Researcher: The target is a DUF1851 domain-containing protein from Burkholderiales, possibly just one domain of it, and the binder is a 64-residue minibinder.

Target sequence: MQDLTVAFDVGQRDTLLADWQWLIGKHRLPILFTASGNAFVQDVNDGSIHLLDTGEGRLKPACDSADQLRHLLDDVNFVIAHFDVNAIGQLKSEGRELAAGQVWSFIHPPVLGGSFDTDNYEPTDLAVHFSIQGQIHRQVKDLPDGAAISSIQLK

Starting binder: RFSDYPEGREILRRLEEEYGDHPAFVIGAERLMRQRRVSSVEELSLEDLERIERDARRYAFFKR

Here is the predicted structure of the unmutated complex.
Amino acid sequence: MQDLTVAFDVGQRDTLLADWQWLIGKHRLPILFTASGNAFVQDVNDGSIHLLDTGEGRLKPACDSADQLRHLLDDVNFVIAHFDVNAIGQLKSEGRELAAGQVWSFIHPPVLGGSFDTDNYEPTDLAVHFSIQGQIHRQVKDLPDGAAISSIQLK
Amino acid sequence: RFSDYPEGREILRRLEEEYGDHPAFVIGAERLMRQRRVSSVEELSLEDLERIERDARRYAFFKR
């Protein structure tokens, strides 16, 4: 399990997903980051848990509470479905590792035409990954394929 | 050790000149400074600076 998650500074919990607020709102905060560059977020109002999928740019229901998530982390099928175990396993078999505070991020985001092959993954700072991917997805979601790169502005 | 010598200072100068205002550089440097409990980019290790540069270079083709 520790190879599938990335620790974060709790003091940055309120800011790490700021560039995803257009999708997750202001009331969902990260509780668990995955090595594949996704995040489980908890709604502070009702406790529900969603997975922020930064590859697809989508917010997916996961479970009803942090307690339920804790139990689901012991479920092999849940872990396979939500932690990209095959991709992480392949990266490890290639001798590739993350440093503390890094996630596997796409060199060329799939939403912009990049592949899902492990050759298109690179270790990337946790904060950089979420900020930049959030900015890209926010701007691309309403654009046709092929026109998006020249229109994307990073801030 | 490396940051006290001309090579280390040249790396820092180049990073600031090329990427100083780049979002990926700023965000990555801030997170690493907090993780290392230091107050400036000059206090980061060569390895940390190279990680920040690599991240910034990946996104350099986007408009700022």

Where do they meet?

Modeller: The binder's second and third helices and its tail cover a site made of target strand residues Glu122 to Asp125, the helix that follows, and the target's C-terminal stretch around Leu154. All structures and binding outcomes here are computed, not measured. Each candidate is compared with the parent sequence, meaning the best design so far.

Researcher: What happens with Ile27Leu, Arg51Glu and Phe62Ala in the binder?

Modeller: Predicted affinity falls sharply, so the parent sequence stays. Ile27, in helix 2, rests on target Ala127 and Val128, while Arg51, in helix 3, only grazes the target. In the tail, Phe62 lies against target Leu112, Ile136, Ile152 and Leu154. Alanine would leave that hydrophobic patch largely uncovered, but the candidate has no reliable bound structure, and any of the three changes could contribute.

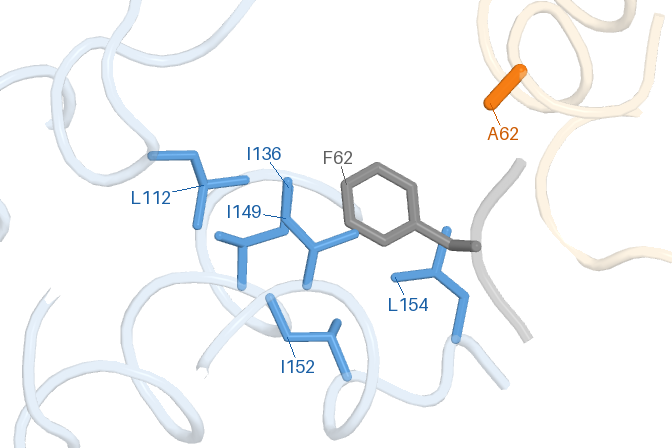
Phe62Ala is overlaid on the parent pose near target Leu112, Ile136, Ile152 and Leu154, with the old side chain gray, the new one orange and target residues blue. Throughout, dashed lines are the polar contacts of just the one model drawn; a bond that most other predictions lack is treated as absent in the text.

Researcher: And Arg64Tyr, at the tip of the tail?

Modeller: That is expected to help, and it joins the parent sequence. The residue keeps its backbone hydrogen bond to target Gln153, and the new ring also leans on target Leu154. That added nonpolar contact may explain the gain.

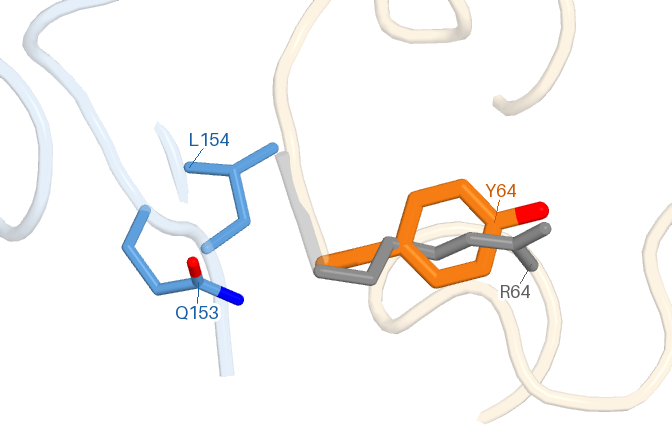
Arg64Tyr is shown with target Gln153 and Leu154.

Researcher: What about Ile11Phe, Val26Arg and Phe62Leu together?

Modeller: Predicted binding is improved, and all three are carried forward. Val26 has no lasting target contact, whereas the longer Arg26 hydrogen-bonds to the backbone of target Lys155. Leu62 keeps target Ile136, Ile152 and Leu154 but gives up Leu112 and Ile149. Nearby, binder Phe61 picks up target Leu112, and binder Tyr64 loses its packing against target Leu154. Position 11, in helix 1, has no steady contact either way. No single change can take the credit.

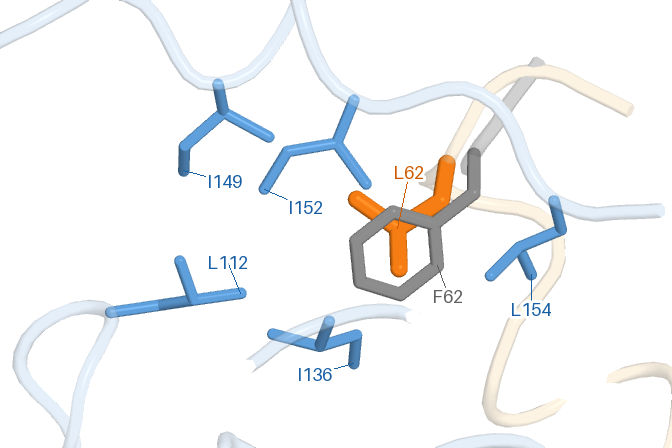
Phe62Leu is shown among target Leu112, Ile136, Ile149, Ile152 and Leu154.

Researcher: How does a candidate with Pro23Ala, Ile27Phe and Arg58Trp fare?

Modeller: It is predicted to weaken binding greatly and is set aside. In the parent sequence, Pro23 meets target Leu154 and Lys155, and Ile27 meets target Ala127 and Val128. Arg58 lies along target Ile107 and Glu122, hydrogen-bonding to target Thr124 and the Pro123 backbone. Tryptophan probably cannot reproduce those bonds, though the candidate cannot be placed with confidence and the three effects are entangled.

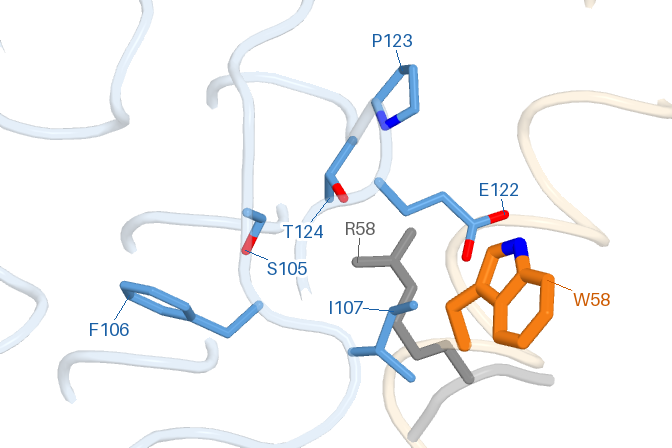
Arg58Trp is overlaid on the parent pose beside target Ile107, Glu122, Pro123 and Thr124.

Researcher: What does Tyr59Phe do?

Modeller: Predicted binding is essentially unchanged, so Tyr59 stays. This helix 3 tyrosine hydrogen-bonds to target Ser105 and Gln133. Phenylalanine lacks the hydroxyl and loses both bonds, but keeps target Ile132 and adds Val128. Binder Arg58 also loses its bond to the target Pro123 backbone. The extra hydrophobic packing may offset the polar losses.

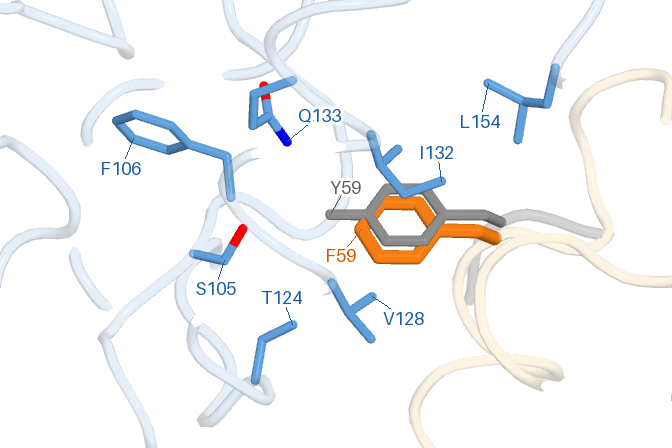
Tyr59Phe is shown with target Ser105, Val128, Ile132 and Gln133.

Researcher: And Tyr5Pro with Lys63Glu?

Modeller: Predicted affinity stays about level, and the pair is not adopted. Position 5 has no steady target contact before or after. Glu63 loses lysine's contact and hydrogen bond with target Ser150, but still touches target Gln153 and keeps the backbone-to-backbone bond with Leu154, which needs no particular side chain. Binder Phe61 gains target Ile149.

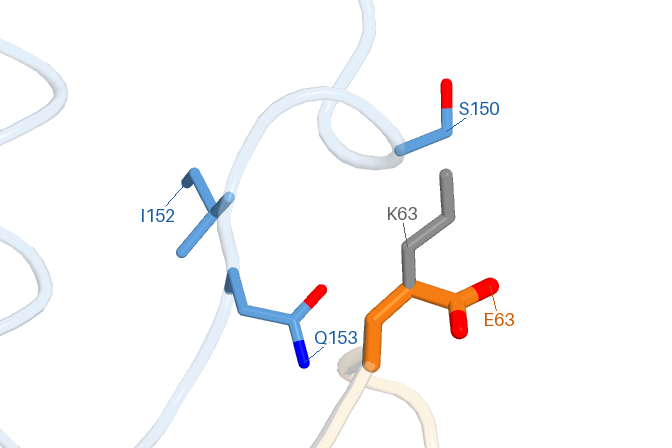
Lys63Glu is shown beside target Ser150, Ile152 and Gln153.

Researcher: Suppose Lys63Glu comes with Asp4Pro instead.

Modeller: Predicted affinity rises, and both changes enter the parent sequence. Glu63 behaves as before, and position 4 makes no steady target contact as either residue. Elsewhere, binder Ala24 now meets target Val128, and binder Tyr59 bonds to the backbone of target Phe106. The contrast with the previous candidate suggests that the proline's location matters, perhaps by shaping the binder's opening loop, but neither change is seen alone.

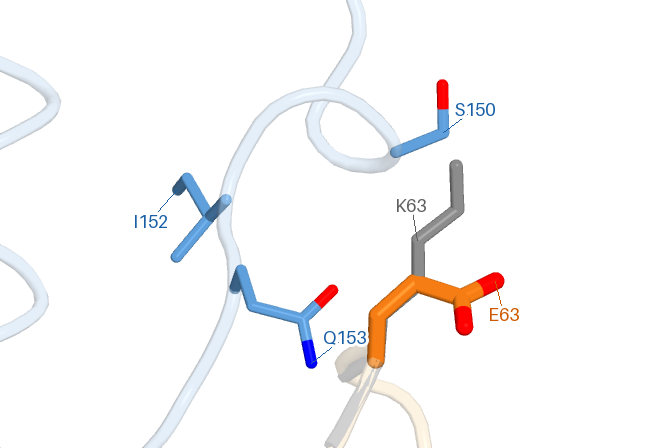
Lys63Glu appears with target Ser150, Ile152 and Gln153.

Researcher: What about Ala24Asn?

Modeller: It is expected to hurt badly, so alanine stays. Ala24's methyl group sits against target Val128, and with asparagine no dependable complex emerges. A larger, polar side chain probably fits poorly in that close, nonpolar spot.

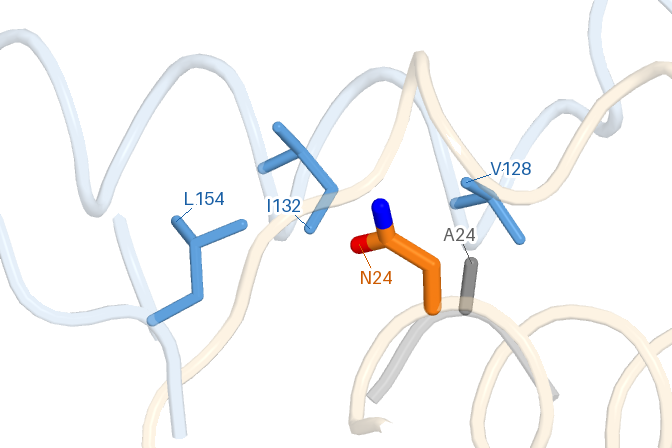
Ala24Asn is overlaid on the parent pose near target Val128, Ile132 and Leu154.

Researcher: And Ile27Gln?

Modeller: Predicted binding is greatly reduced, and the change is dropped. Isoleucine covers target Ala127 and Val128, whereas glutamine finds no lasting partner. The salt bridge from binder Arg34 to target Asp9 also disappears. A polar amide seems a poor match for this hydrophobic face of the target helix.

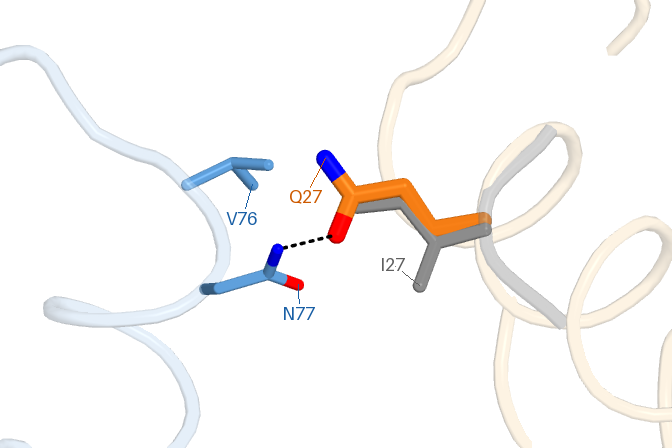
Ile27Gln is shown with the parent binder overlaid on the candidate's pose, near target Val76 and Asn77.

Researcher: How about Pro23Leu?

Modeller: Predicted affinity falls steeply, so proline remains. Pro23, early in helix 2, nestles against target Leu154 and Lys155, and the leucine candidate has no trustworthy placement. Leucine is also nonpolar, so proline's compact shape or backbone rigidity is probably what matters.

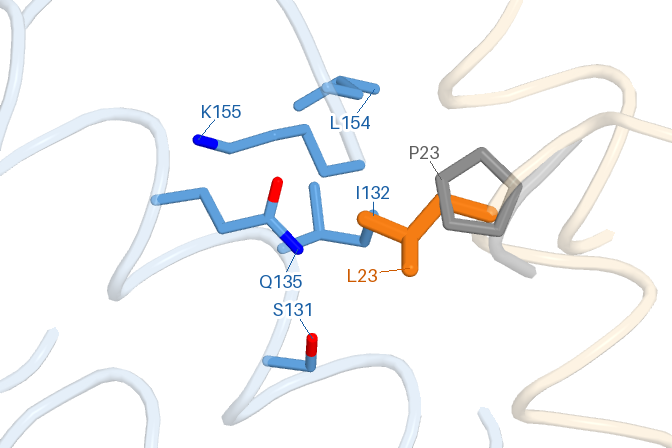
Pro23Leu is overlaid on the parent pose near target Ile132, Leu154 and Lys155.

Researcher: What comes of Ile27Thr with Phe61Tyr?

Modeller: The pair is predicted to weaken binding and is not kept. Threonine, branched like isoleucine, still touches target Ala127 and Val128, though with less nonpolar surface. Tyr61 keeps target Ile149 but loses Leu112. Each change brings a hydroxyl to a hydrophobic contact, so either could be responsible.

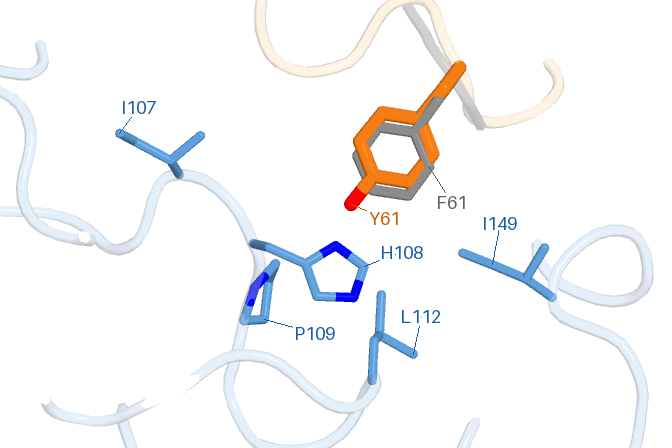
Phe61Tyr is shown with target Pro109, Leu112 and Ile149.

Researcher: And Arg31Lys, Gln35Phe and Leu62Ile?

Modeller: Together they are expected to hurt severely, and the parent sequence stands. Arg31 forms a salt bridge with target Asp125 and lies against target Gly101 and Ala127. Gln35 only brushes target Ala100 and Gly101, while Leu62 covers target Ile136, Ile152 and Leu154. Lysine keeps the charge and isoleucine the hydrophobicity, but both alter shape, and phenylalanine adds bulk at the rim. With no reliable complex, the cause is unresolved.

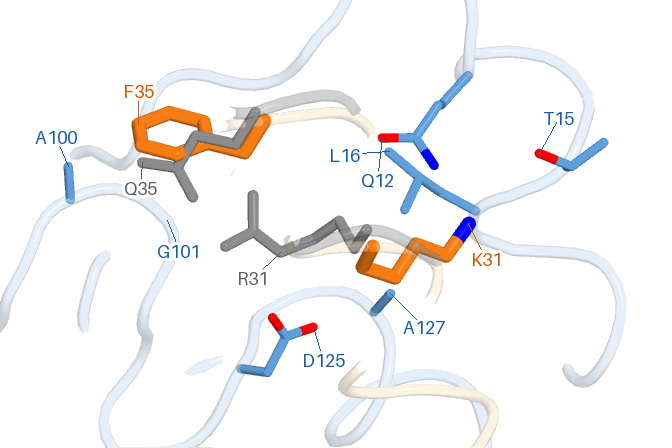
Arg31Lys and Gln35Phe are overlaid on the parent pose near target Ala100, Gly101, Asp125 and Ala127.

Researcher: What about Ala24Gly with Leu32Phe?

Modeller: Predicted binding is much reduced, and neither is retained. The candidate's position on the target is uncertain. Glycine removes the methyl that meets target Val128 and may loosen helix 2. Leu32 only skims target Asp125, but a ring there might disturb the binder's own packing. These explanations cannot be separated.

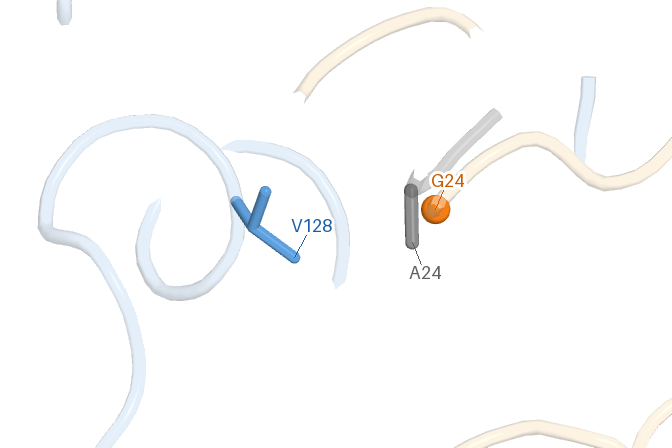
Ala24Gly is shown beside target Val128.

Researcher: And Leu32Phe with Arg51Lys and Arg58Ala?

Modeller: Predicted affinity falls a long way, leaving the parent sequence in place. Leu32 and Arg51 hardly reach the target, whereas Arg58 has a salt bridge to target Glu122 and hydrogen bonds to target Thr124 and the Pro123 backbone. Alanine's side chain can make none of these, so it is a natural suspect. However, there is no credible bound structure, and Leu32Phe also features in the previous loss.

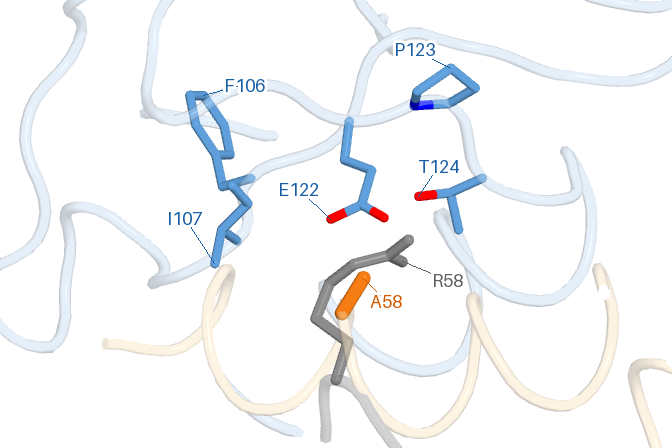
Arg58Ala is overlaid on the parent pose beside target Ile107, Glu122, Pro123 and Thr124.

Researcher: What does Ala24Pro do?

Modeller: It is expected to hurt, so Ala24 stays. Proline trades target Val128 for Ile132 and Leu154. Binder Tyr64 gains contacts with target Gln153 and Leu154, and target Val128 now meets binder Tyr59 in place of Asp55. Tyr59 also loses its bonds to target Ser105 and the Phe106 backbone. The ring seems to nudge the interface into a less favorable fit.

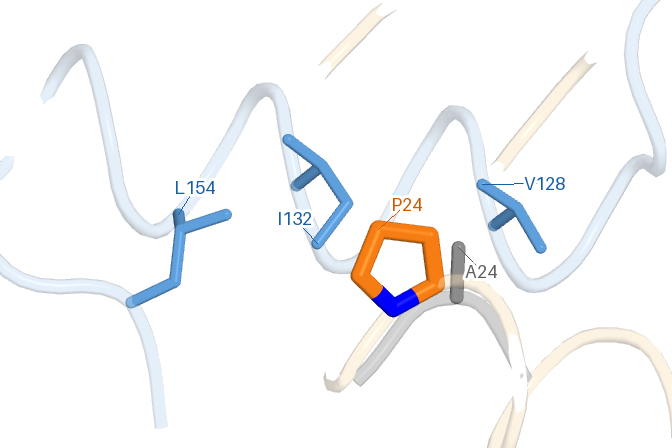
Ala24Pro is shown with target Val128, Ile132 and Leu154.

Researcher: How does Ile27Tyr fare?

Modeller: It is predicted to weaken binding sharply and is discarded. Tyrosine touches target Ser131 instead of Ala127 and Val128. Its ring is probably too large for the space isoleucine occupies.

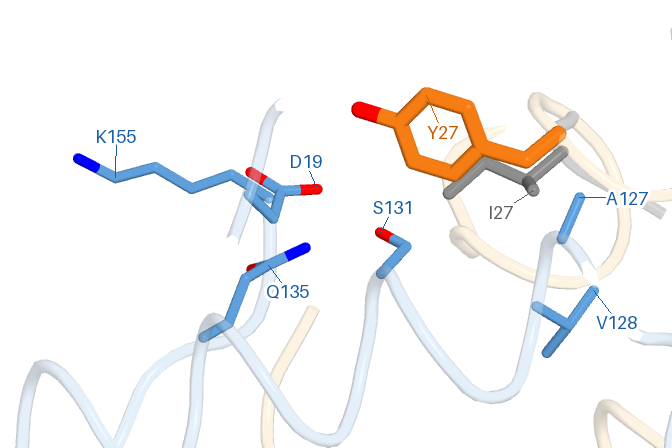
Ile27Tyr is shown near target Ala127, Val128 and Ser131.

Researcher: And Leu32Tyr with Leu62Ile?

Modeller: Predicted binding is heavily reduced, so both leucines stay. Tyr32 still just grazes target Asp125, and Ile62 still meets target Ile136, Ile152 and Leu154. Binder Arg31 gains a hydrogen bond to target Gln12 and loses contact with target Gly101. These small shifts do not explain so large a loss.

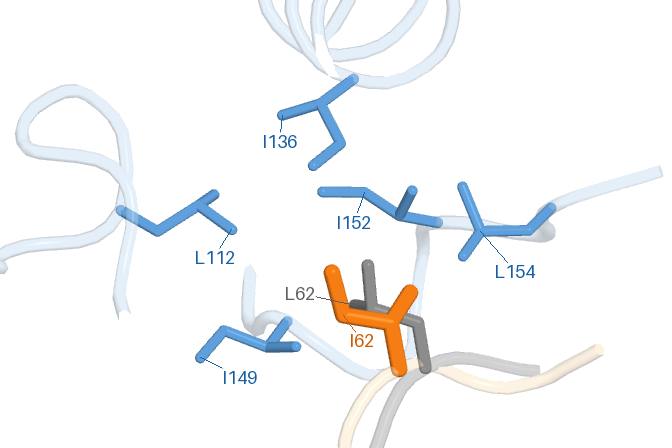
Leu62Ile is shown among target Ile136, Ile152 and Leu154.

Researcher: What about Pro23Asp with Tyr64Ile?

Modeller: Predicted affinity falls drastically, and neither is adopted. No confident arrangement emerges. Tyr64 only lightly touches target Gln153 and Leu154 in the parent sequence, while Pro23 sits against target Leu154 and Lys155. Replacing proline with a charge beside that leucine may be costly, in keeping with the position's sensitivity to Pro23Leu, but Tyr64Ile could contribute.

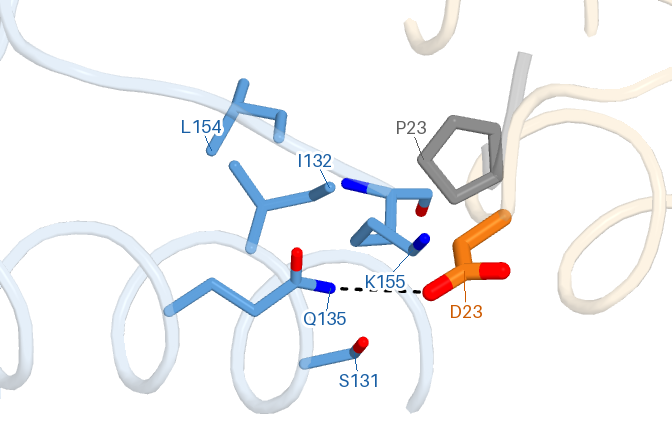
Pro23Asp is overlaid on the parent pose near target Ile132, Leu154 and Lys155.

Researcher: Which design comes out best overall?

Modeller: The one carrying Asp4Pro, Ile11Phe, Val26Arg, Phe62Leu, Lys63Glu and Arg64Tyr. Its predicted binding is greatly improved over the start, and its interface is modelled with confidence.

Final binder: RFSPYPEGREFLRRLEEEYGDHPAFRIGAERLMRQRRVSSVEELSLEDLERIERDARRYAFLEY

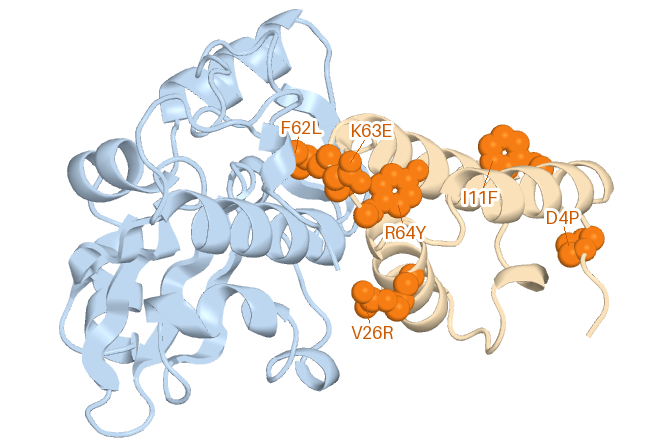
The whole final complex is shown with the target pale blue, the binder pale orange and side chains that differ from the start as orange spheres.

Researcher: So what does this target want from a binder?

Modeller: The predictions favor closely fitting nonpolar residues on binder helix 2: Pro23 against target Leu154 and Lys155, a small Ala24 against target Val128, and Ile27 across target Ala127 and Val128. Single changes argue against leucine at 23, larger residues at 24, and glutamine or tyrosine at 27.

Around that core, the favored design pairs binder Arg31, Arg34 and Arg58 with target Asp125, Asp9 and Glu122 respectively, while binder Arg26 and Asp55 hydrogen-bond to the target backbone, though none of these is changed in isolation. At binder position 59, tyrosine and phenylalanine do about equally well.

In the tail, the predictions favor hydrophobic Phe61 and Leu62 over target Leu112, Ile136, Ile149, Ile152 and Leu154, a backbone bond from binder position 63 to target Leu154, and tyrosine over arginine at 64. They suggest caution with aromatics at binder position 32, alanine or isoleucine at 62, and replacing Arg58, although those losses all involve other changes too.